# Variants of a nanobody designed against mouse Tldc2

The starting design is a 123-residue nanobody (VHH) modelled against mouse TLD domain-containing protein 2 (Tldc2). It sits over a patch of short helical segments and neighbouring loops, which it meets with its framework as well as its CDR loops. Nothing here is measured: the structures and the effects on binding are all computed predictions.

Target sequence: MEDTLSGEEGEEEEEEEPAPAPAPQDPVEPQLTEASQVLGASEIKQLSLHLPPRVTGHPWSLVFCTSRDGFSLRRLYRQMEGHSGPVLLLLRDQDGQMFGAFSSSAIRLSKGFYGTGETFLFSFSPQLKVFKWTGHNSFFVKGDLDSLMMGSGSGQFGLWLDGDLYHGGSYPCATFNNEVLARREQFCIKELEAWVLS

Starting design: EVQLLESGGGEVQPGGSLRLSCAASGFTFSDYEISWYRQAPGKQREWVSTIYSGGSTHYAESVKGRFTISRDNAKNTLYLQMSSLRAEDTAVYYCYTGEYWVSGSTEVHTSYWGQGTLVTVKP

Predicted starting complex, target first:
């Protein structure tokens, strides 16, 4: 019974077995509730390919940006209230460099580090580089009143933001084995945006 | 109780100047960053300027070079000196500060807004 059942129907079943779902080609493109002032469409598309599957299909909602909401880390924490994440931080510095982080969880005040290994750092120079969790420690995010830190180890932070959300720094760190995200280890922020992807 | 009371709004011609004041009470003024925001009719409230507890300042690009934020910690008063005013500066101007603390594992945020003062730049 080699009815092309296995031929035609089976072939159709075989055709159906490689489910099109594993190719997130179509609705993979993120839907933003408003335009980003940090990343253009090309950068957004590139970055979206590295996001965890659980955010696929969810719009990116802008919950904070420095030009509208103010250069204040404390204001960022306030605007994050009620959100659980995950969060995409997009930065453009005064040198025009674009970089940031994906946080598995909302940005908040904390007594210690929190988050999961879904967290990563990234930079464009101009090609996208993604610095994923190394597995060496669990120092993902730590929120103080006057600083925000992502990635740590060996006495250096992967991404550090001052309470004014204007001054920041980046060093290679054990959490992400990242390069310096900006042109130099210290940078001044031109625009910071926080997007919630849930 | 925290209070923020704005004053100094009014009508001006393009190119004119105004000085806004915000009288603050009910908290240790010198320990807080304090900001000006504005809201034009039919638009979202937008950030204008912040002065930090250490005295440094930051400005929105749309007002940089035209507006100057300052504070007098002895009088618990925030100021915004506005010059070279334009029609797009027409808005209600608000004074803002926030109070933050962590209680156990819960963070607490409280926002304090003044009632606003209207600035109208006539076309």
């Amino acid at each position: 019974m080699e009815d092309t059942l296995s031929g035609e129907e089976g072939e159709e079943e075989e055709e159906e077995e490689p489910a099109p779902a594993p190719a997130p080609q179509d609705p993979v493109e993120p839907q933003l509730t408003e335009a980003s002032q940090v990343l253009g469409a090309s950068e957004i598309k590139q970055l979206s390919l590295h996001l965890p599957p659980r955010v696929t299909g969810h719009p990116w909602s802008l919950v904070f940006c420095t030009s509208r909401d103010g250069f204040s880390l404390r204001r960022l924490y306030r605007q994050m209230e009620g959100h659980s994440g995950p969060v995409l931080l997009l930065l453009r510095d005064q040198d025009g460099q674009m970089f940031g982080a994906f946080s598995s969880s909302a940005i908040r005040l904390s007594k210690g580090f929190y988050g999961t290994g879904e967290t990563f750092l990234f930079s464009f120079s101009p090609q996208l580089k993604v610095f994923k969790w190394t597995g060496h420690n669990s120092f993902f995010v730590k929120g103080d009143l006057d600083s925000l830190m992502m990635g740590s180890g060996s006495g250096q932070f992967g991404l550090w933001l001052d309470g004014d959300l204007y001054h920041g720094g980046s060093y290679p760190c054990a959490t992400f084995n990242n390069e310096v995200l900006a042109r130099r280890e210290q940078f001044c922020i031109k625009e910071l945006e926080a997007w919630v992807l849930s | 109780e925290v209070q923020l009371l704005e004053s100094g709004g009014g009508e001006v011609q393009p190119g004119g100047s105004l000085r806004l004041s915000c009288a603050a009470s009910g908290f240790t003024f010198s320990d807080y960053e304090i900001s000006w925001y504005r809201q034009a009719p039919g638009k979202q409230r937008e950030w204008v300027s912040t002065i930090y507890s250490g005295g440094s300042t930051h400005y929105a690009e749309s007002v940089k070079g035209r507006f100057t934020i300052s504070r007098d910690n002895a009088k618990n008063t925030l100021y915004l000196q506005m010059s070279s005013l334009r029609a797009e500066d027409t808005a209600v101007y608000y004074c803002y500060t926030g109070e933050y603390w962590v209680s156990g594992s819960t963070e607490v945020h409280t926002s304090y807004w003044g009632q606003g003062t209207l600035v109208t730049v006539k076309p």

Residues are numbered sequentially along each chain, not by an antibody scheme. Binder framework residues Y37, Q44 and W47 meet the target stretch from R68 to F71. Beside them, E33 in CDR1 hydrogen-bonds to target S72, while Y52 and H58 in CDR2 together cover target F71, D164 and Y166. CDR3 lies along the target's arginine-rich helix, which carries R74, R75, Y77 and R78, and extends to the loop around target L109. Each mutant is made from the best design so far, called the working design, and compared with it.

(1) S111N replaces a CDR3 serine that hydrogen-bonds to R78 in the target helix. If we introduce this edit, what we see is looser predicted binding, and the serine stays. The mutant cannot be placed on the target reliably, so its contacts are unknown. The longer amide may disturb the serine's hydrogen bond without offering anything in exchange.

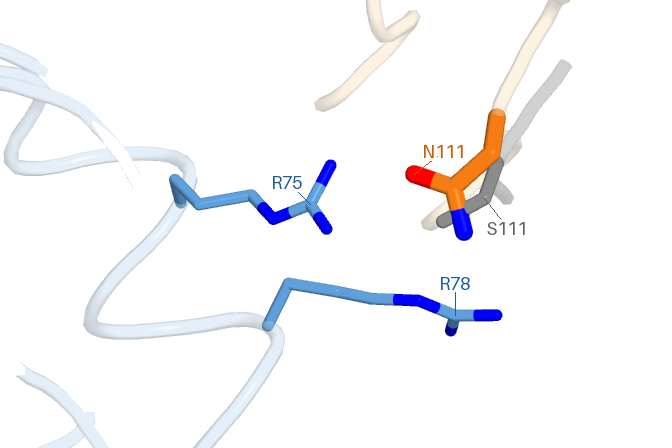
S111N is shown beside target R75 and R78, with the old side chain in gray, the new one in orange and target residues in blue. Only one of the repeated predictions is pictured each time, with dashes for its possible hydrogen bonds; only those that persist from model to model count as bonds in the text.

(2) G104Q adds a side chain to a CDR3 glycine that only grazes target K111. There is reason to expect that this makes binding weaker, so the edit is set aside. No dependable model of the complex emerges. The binder loop may need glycine's flexibility here, or it may lack room for a glutamine.

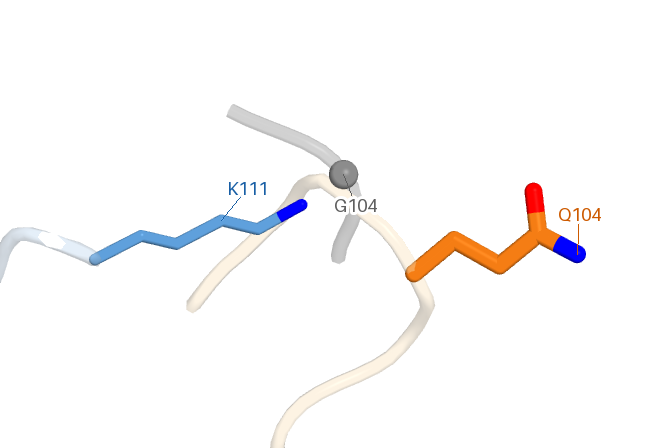
G104Q is shown with target K111.

(3) S111D puts an acidic residue in place of the serine that hydrogen-bonds to target R78. Set against the working design, this mutant is found to be far superior in predicted binding, and it becomes the new working design. Binder D111 rests against target R78 and forms a salt bridge with it, although binder E107 loses contact with target R108. Aspartate and asparagine are nearly the same size, so their opposite outcomes point to the negative charge, which suits a helix rich in arginines.

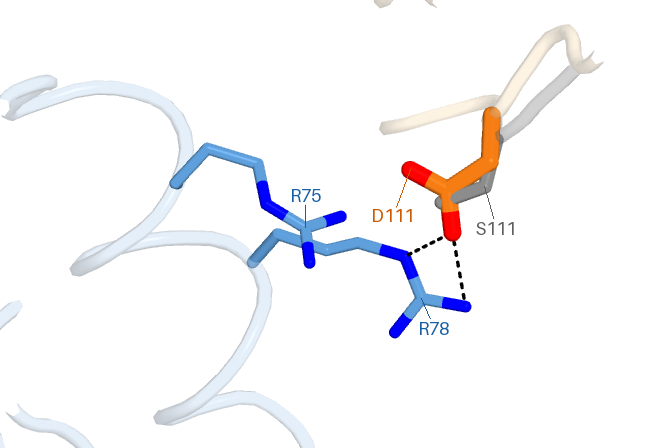
S111D is shown with target R75 and R78.

(4) H58F changes the CDR2 histidine that lies against target F71 and Y166. Upon this edit, the complex is predicted to form far less readily, and H58 is retained. The mutant has no trustworthy placement from which to read contacts. Although its target neighbours are aromatic, the position may depend on histidine's smaller ring or its polar nitrogens.

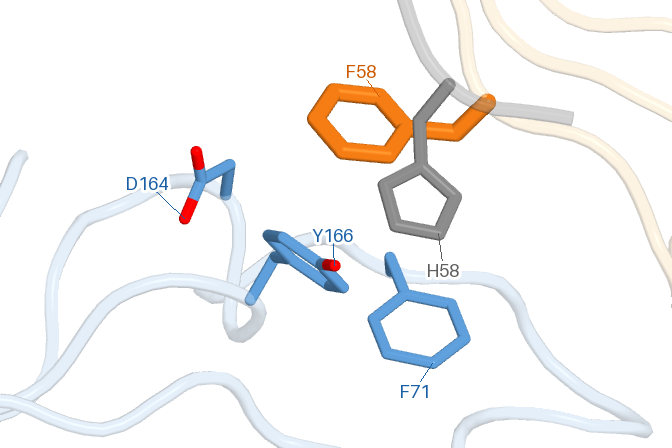
H58F is shown with target F71, D164 and Y166.

(5) Y100M exchanges a CDR3 tyrosine, which in the working design leans on target L145, for methionine. Following the edit, predicted binding is enhanced, and M100 is carried forward. The methionine keeps the contact with target L145 and also reaches target R74, Y77 and L109. Elsewhere, binder Y96 regains a hydrogen bond to target R75, and binder E107 again touches target R108. A flexible, nonpolar chain probably fits the space between the helix and the leucines better than a rigid ring does.

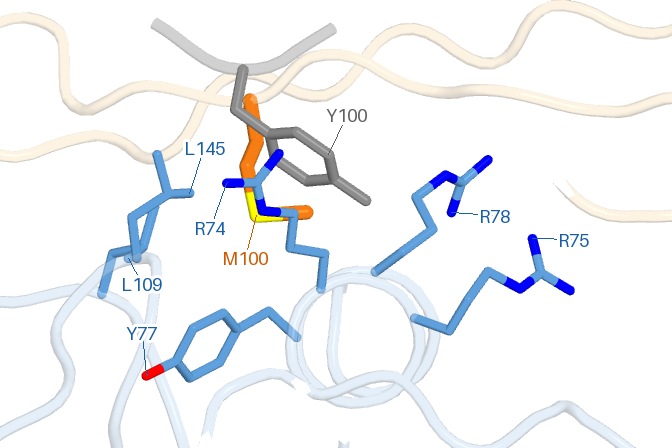
Y100M is shown with target R74, R75, Y77, R78, L109 and L145.

(6) V102F enlarges a CDR3 valine that touches target L109. If we introduce the phenylalanine, modelled binding holds about steady, and the working design keeps its valine. The ring extends along target L109, S110 and K111, and the backbone of binder G104 gains a hydrogen bond to target K111. However, binder Y96 loses its hydrogen bond to target R75, and binder E107 its contact with target R108. These gains and losses may roughly cancel.

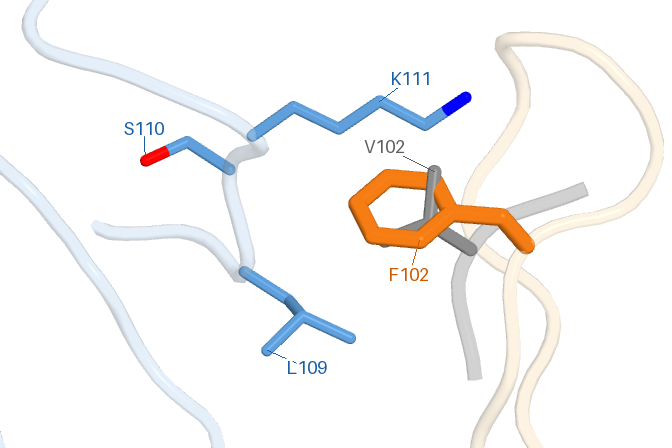
V102F is shown with target L109, S110 and K111.

(7) V102L lengthens the same valine, next to target L109, by one carbon. This edit is expected to make binding stronger, and it joins the working design. Like phenylalanine, leucine spans target L109, S110 and K111 and costs binder E107 its contact with target R108, but the hydrogen bond from binder Y96 survives. A medium-sized aliphatic chain seems to reach along this target loop with less disturbance to the rest of CDR3.

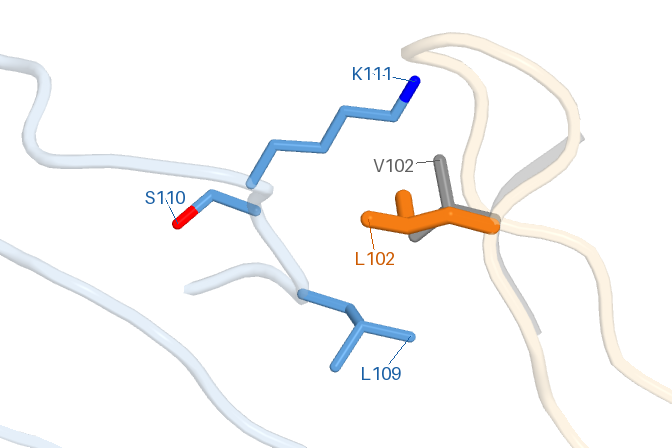
V102L is shown with target L109, S110 and K111.

(8) E33T shortens and neutralises the CDR1 glutamate that hydrogen-bonds to target S72. When the mutant is compared with the working design, its computed binding is far inferior, so E33 stays. Its position on the target is too uncertain for any new contacts to be trusted. Threonine is probably too short to reach target S72, and losing a negative charge near the basic helix may add to the cost.

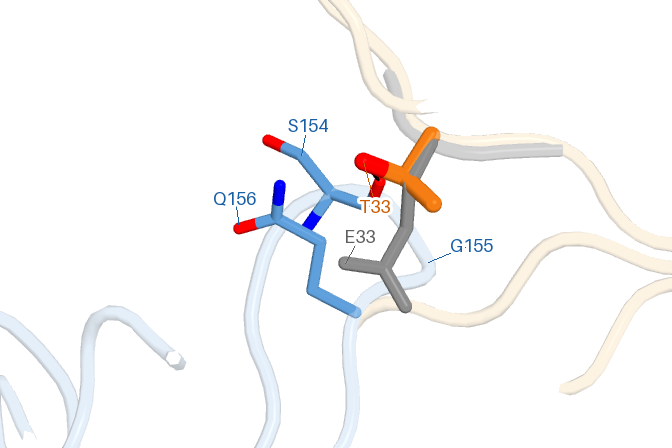
E33T is shown with target S154, G155 and Q156, with the previous binder overlaid on the mutant's pose.

(9) H109R places a long, basic side chain where a CDR3 histidine lies against target R78 and E81. With this edit, the complex is expected to form less readily, and the arginine is not kept. It preserves the histidine's contacts and adds a salt bridge to target E81. Binder E107 regains contact with target R108, while binder M100 loses contact with target R74. A positive charge beside target R78 may cost more than the salt bridge returns.

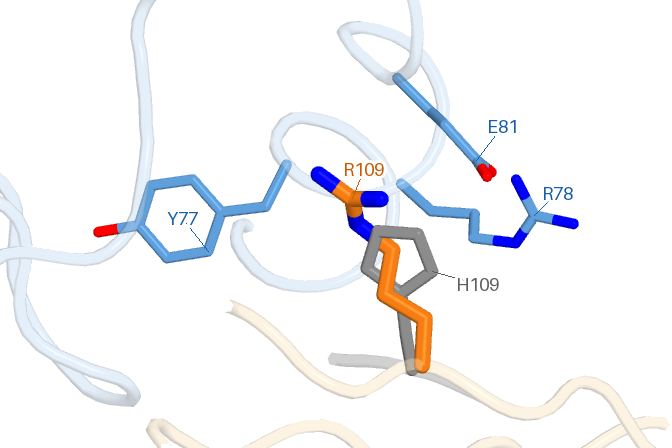
H109R is shown with target Y77, R78 and E81.

(10) H109W substitutes a large indole ring for that histidine, beside target R78 and E81. Following this edit, predicted binding is essentially unaltered, and the working design is unchanged. The tryptophan covers target Y77, R78 and E81 and hydrogen-bonds to the glutamate, while binder E107 again meets target R108. Against this, binder H58 loses contact with target F71, and binder L102 with target K111. The bulky ring may improve the local fit at the expense of other parts of the interface.

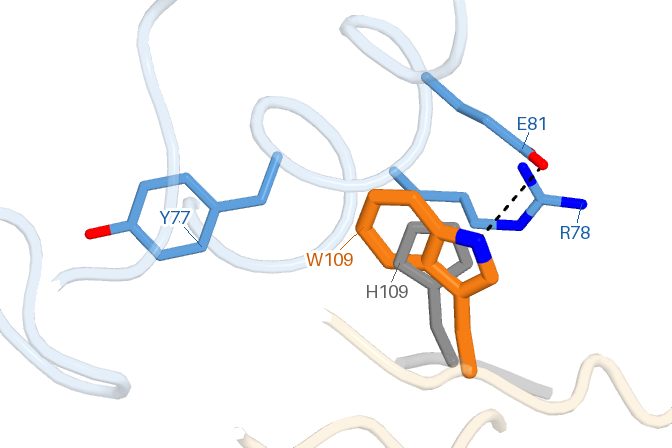
H109W is shown with target Y77, R78 and E81.

(11) H109Y gives the same position, where histidine contacts target R78 and E81, a phenol ring. If we introduce the tyrosine, we see tighter predicted binding, and the edit is carried forward. Binder Y109 lies against target Y77, R78 and E81 and hydrogen-bonds to the backbone of target Y77. Binder E107 recovers its contact with target R108, without the losses seen with tryptophan. Tyrosine appears to offer a suitable ring size and a well-placed hydroxyl while avoiding arginine's charge.

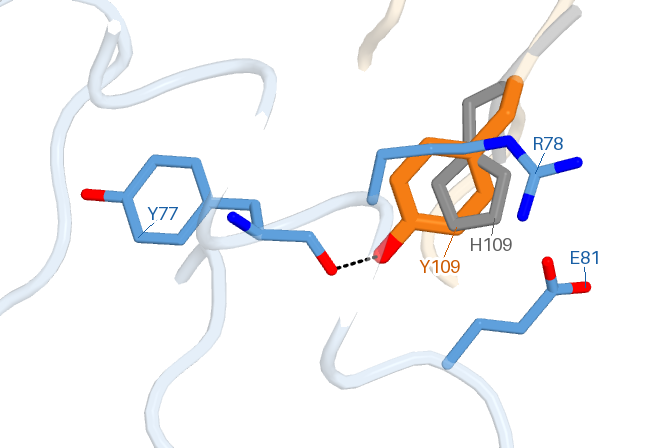
H109Y is shown with target Y77, R78 and E81.

(12) L102I moves the branch point of the leucine that spans target L109, S110 and K111. There is reason to expect that binding becomes neither appreciably stronger nor weaker, and leucine is retained. Isoleucine touches the same residues, and salt bridges appear from binder E107 to target R108 and from binder D111 to target R75. Meanwhile, binder E107 loses its packing against target R108 and its hydrogen bond to the target L109 backbone, and binder H58 parts from target F71. The isomers seem to serve about equally well, with the surrounding changes balancing out.

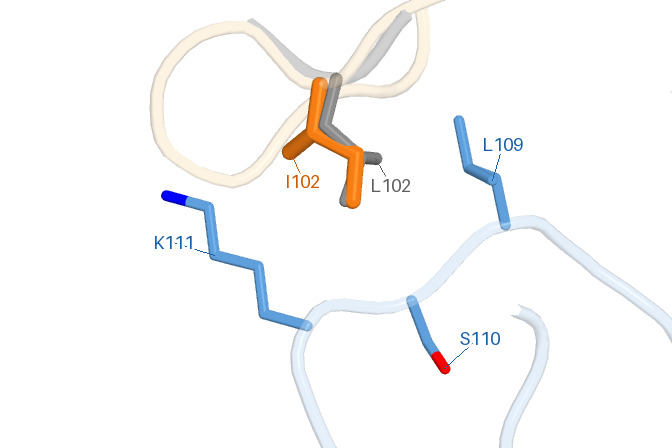
L102I is shown with target L109, S110 and K111.

(13) Y96N removes the ring of a CDR3 tyrosine that both lies against target R75 and hydrogen-bonds to it. Set against the working design, the mutant is far inferior in predicted binding, and Y96 stays. No credible arrangement of the complex is obtained. Asparagine can form hydrogen bonds, but it probably lacks the reach and the broad face needed to hold this arginine.

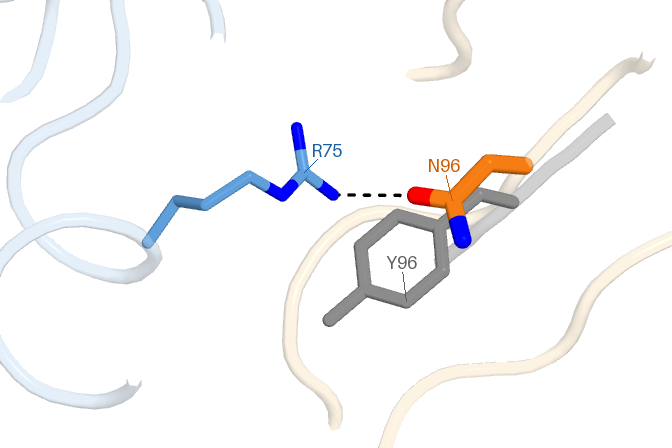
Y96N is shown with target R75.

(14) L102Q puts a polar amide in place of the leucine lying along target L109, S110 and K111. Upon this edit, the modelled complex forms less readily, so leucine stays. Glutamine hydrogen-bonds to the backbone of target L109 and K111 and still rests on target L109 and S110. Binder E107 gains a salt bridge to target R108 but loses its hold on target L109, and the backbone of binder G104 loses the hydrogen bond it makes to target K111 in the working design. The new polar contacts appear to displace existing ones while giving up nonpolar packing.

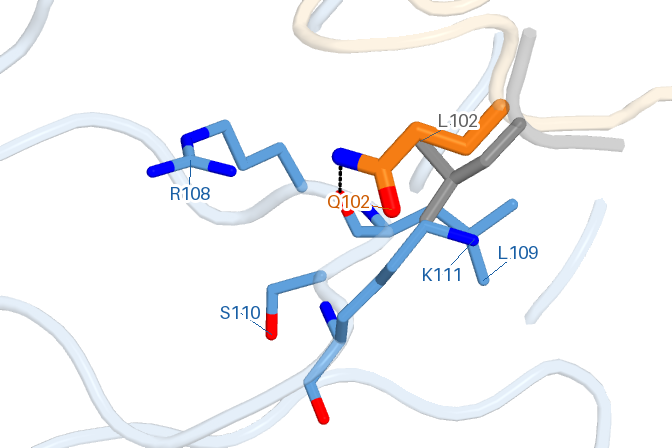
L102Q is shown with target R108, L109, S110 and K111.

The best design overall is mutant 11, which carries Y100M, V102L, H109Y and S111D, all in CDR3. Its predicted binding is far better than that of the starting design, and its interface is modelled with confidence.

Final design: EVQLLESGGGEVQPGGSLRLSCAASGFTFSDYEISWYRQAPGKQREWVSTIYSGGSTHYAESVKGRFTISRDNAKNTLYLQMSSLRAEDTAVYYCYTGEMWLSGSTEVYTDYWGQGTLVTVKP

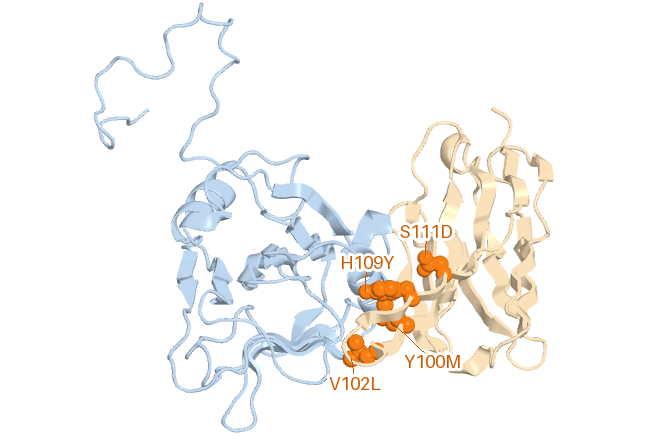
The final complex is shown with the target in pale blue, the binder in pale orange and the side chains that differ from the start as orange spheres.

The predictions favour a binder that meets the target's basic helix with acidic and aromatic side chains: aspartate at binder position 111 for target R78, tyrosine at 96 for target R75, and tyrosine at 109 along target Y77, R78 and E81. Around target L109 and L145 they favour medium-sized nonpolar chains, with methionine at binder position 100 and leucine or isoleucine at 102. They also favour keeping binder E33 at target S72, H58 against target F71 and Y166, and G104 beside target K111, although each is compared with only one alternative. Binder Y37, W47 and Y52 hydrogen-bond to the target backbone in both the starting and final models, but are untested.

The predictions argue most strongly against the binder edits E33T, H58F and Y96N. They also disfavour a positive charge at binder position 109 and neutral amides at 102, 104 and 111. Extra bulk, as phenylalanine at 102 or tryptophan at 109, adds local contacts without a predicted gain, so the favoured side chains are those that fit their own site while leaving the rest of the interface largely in place.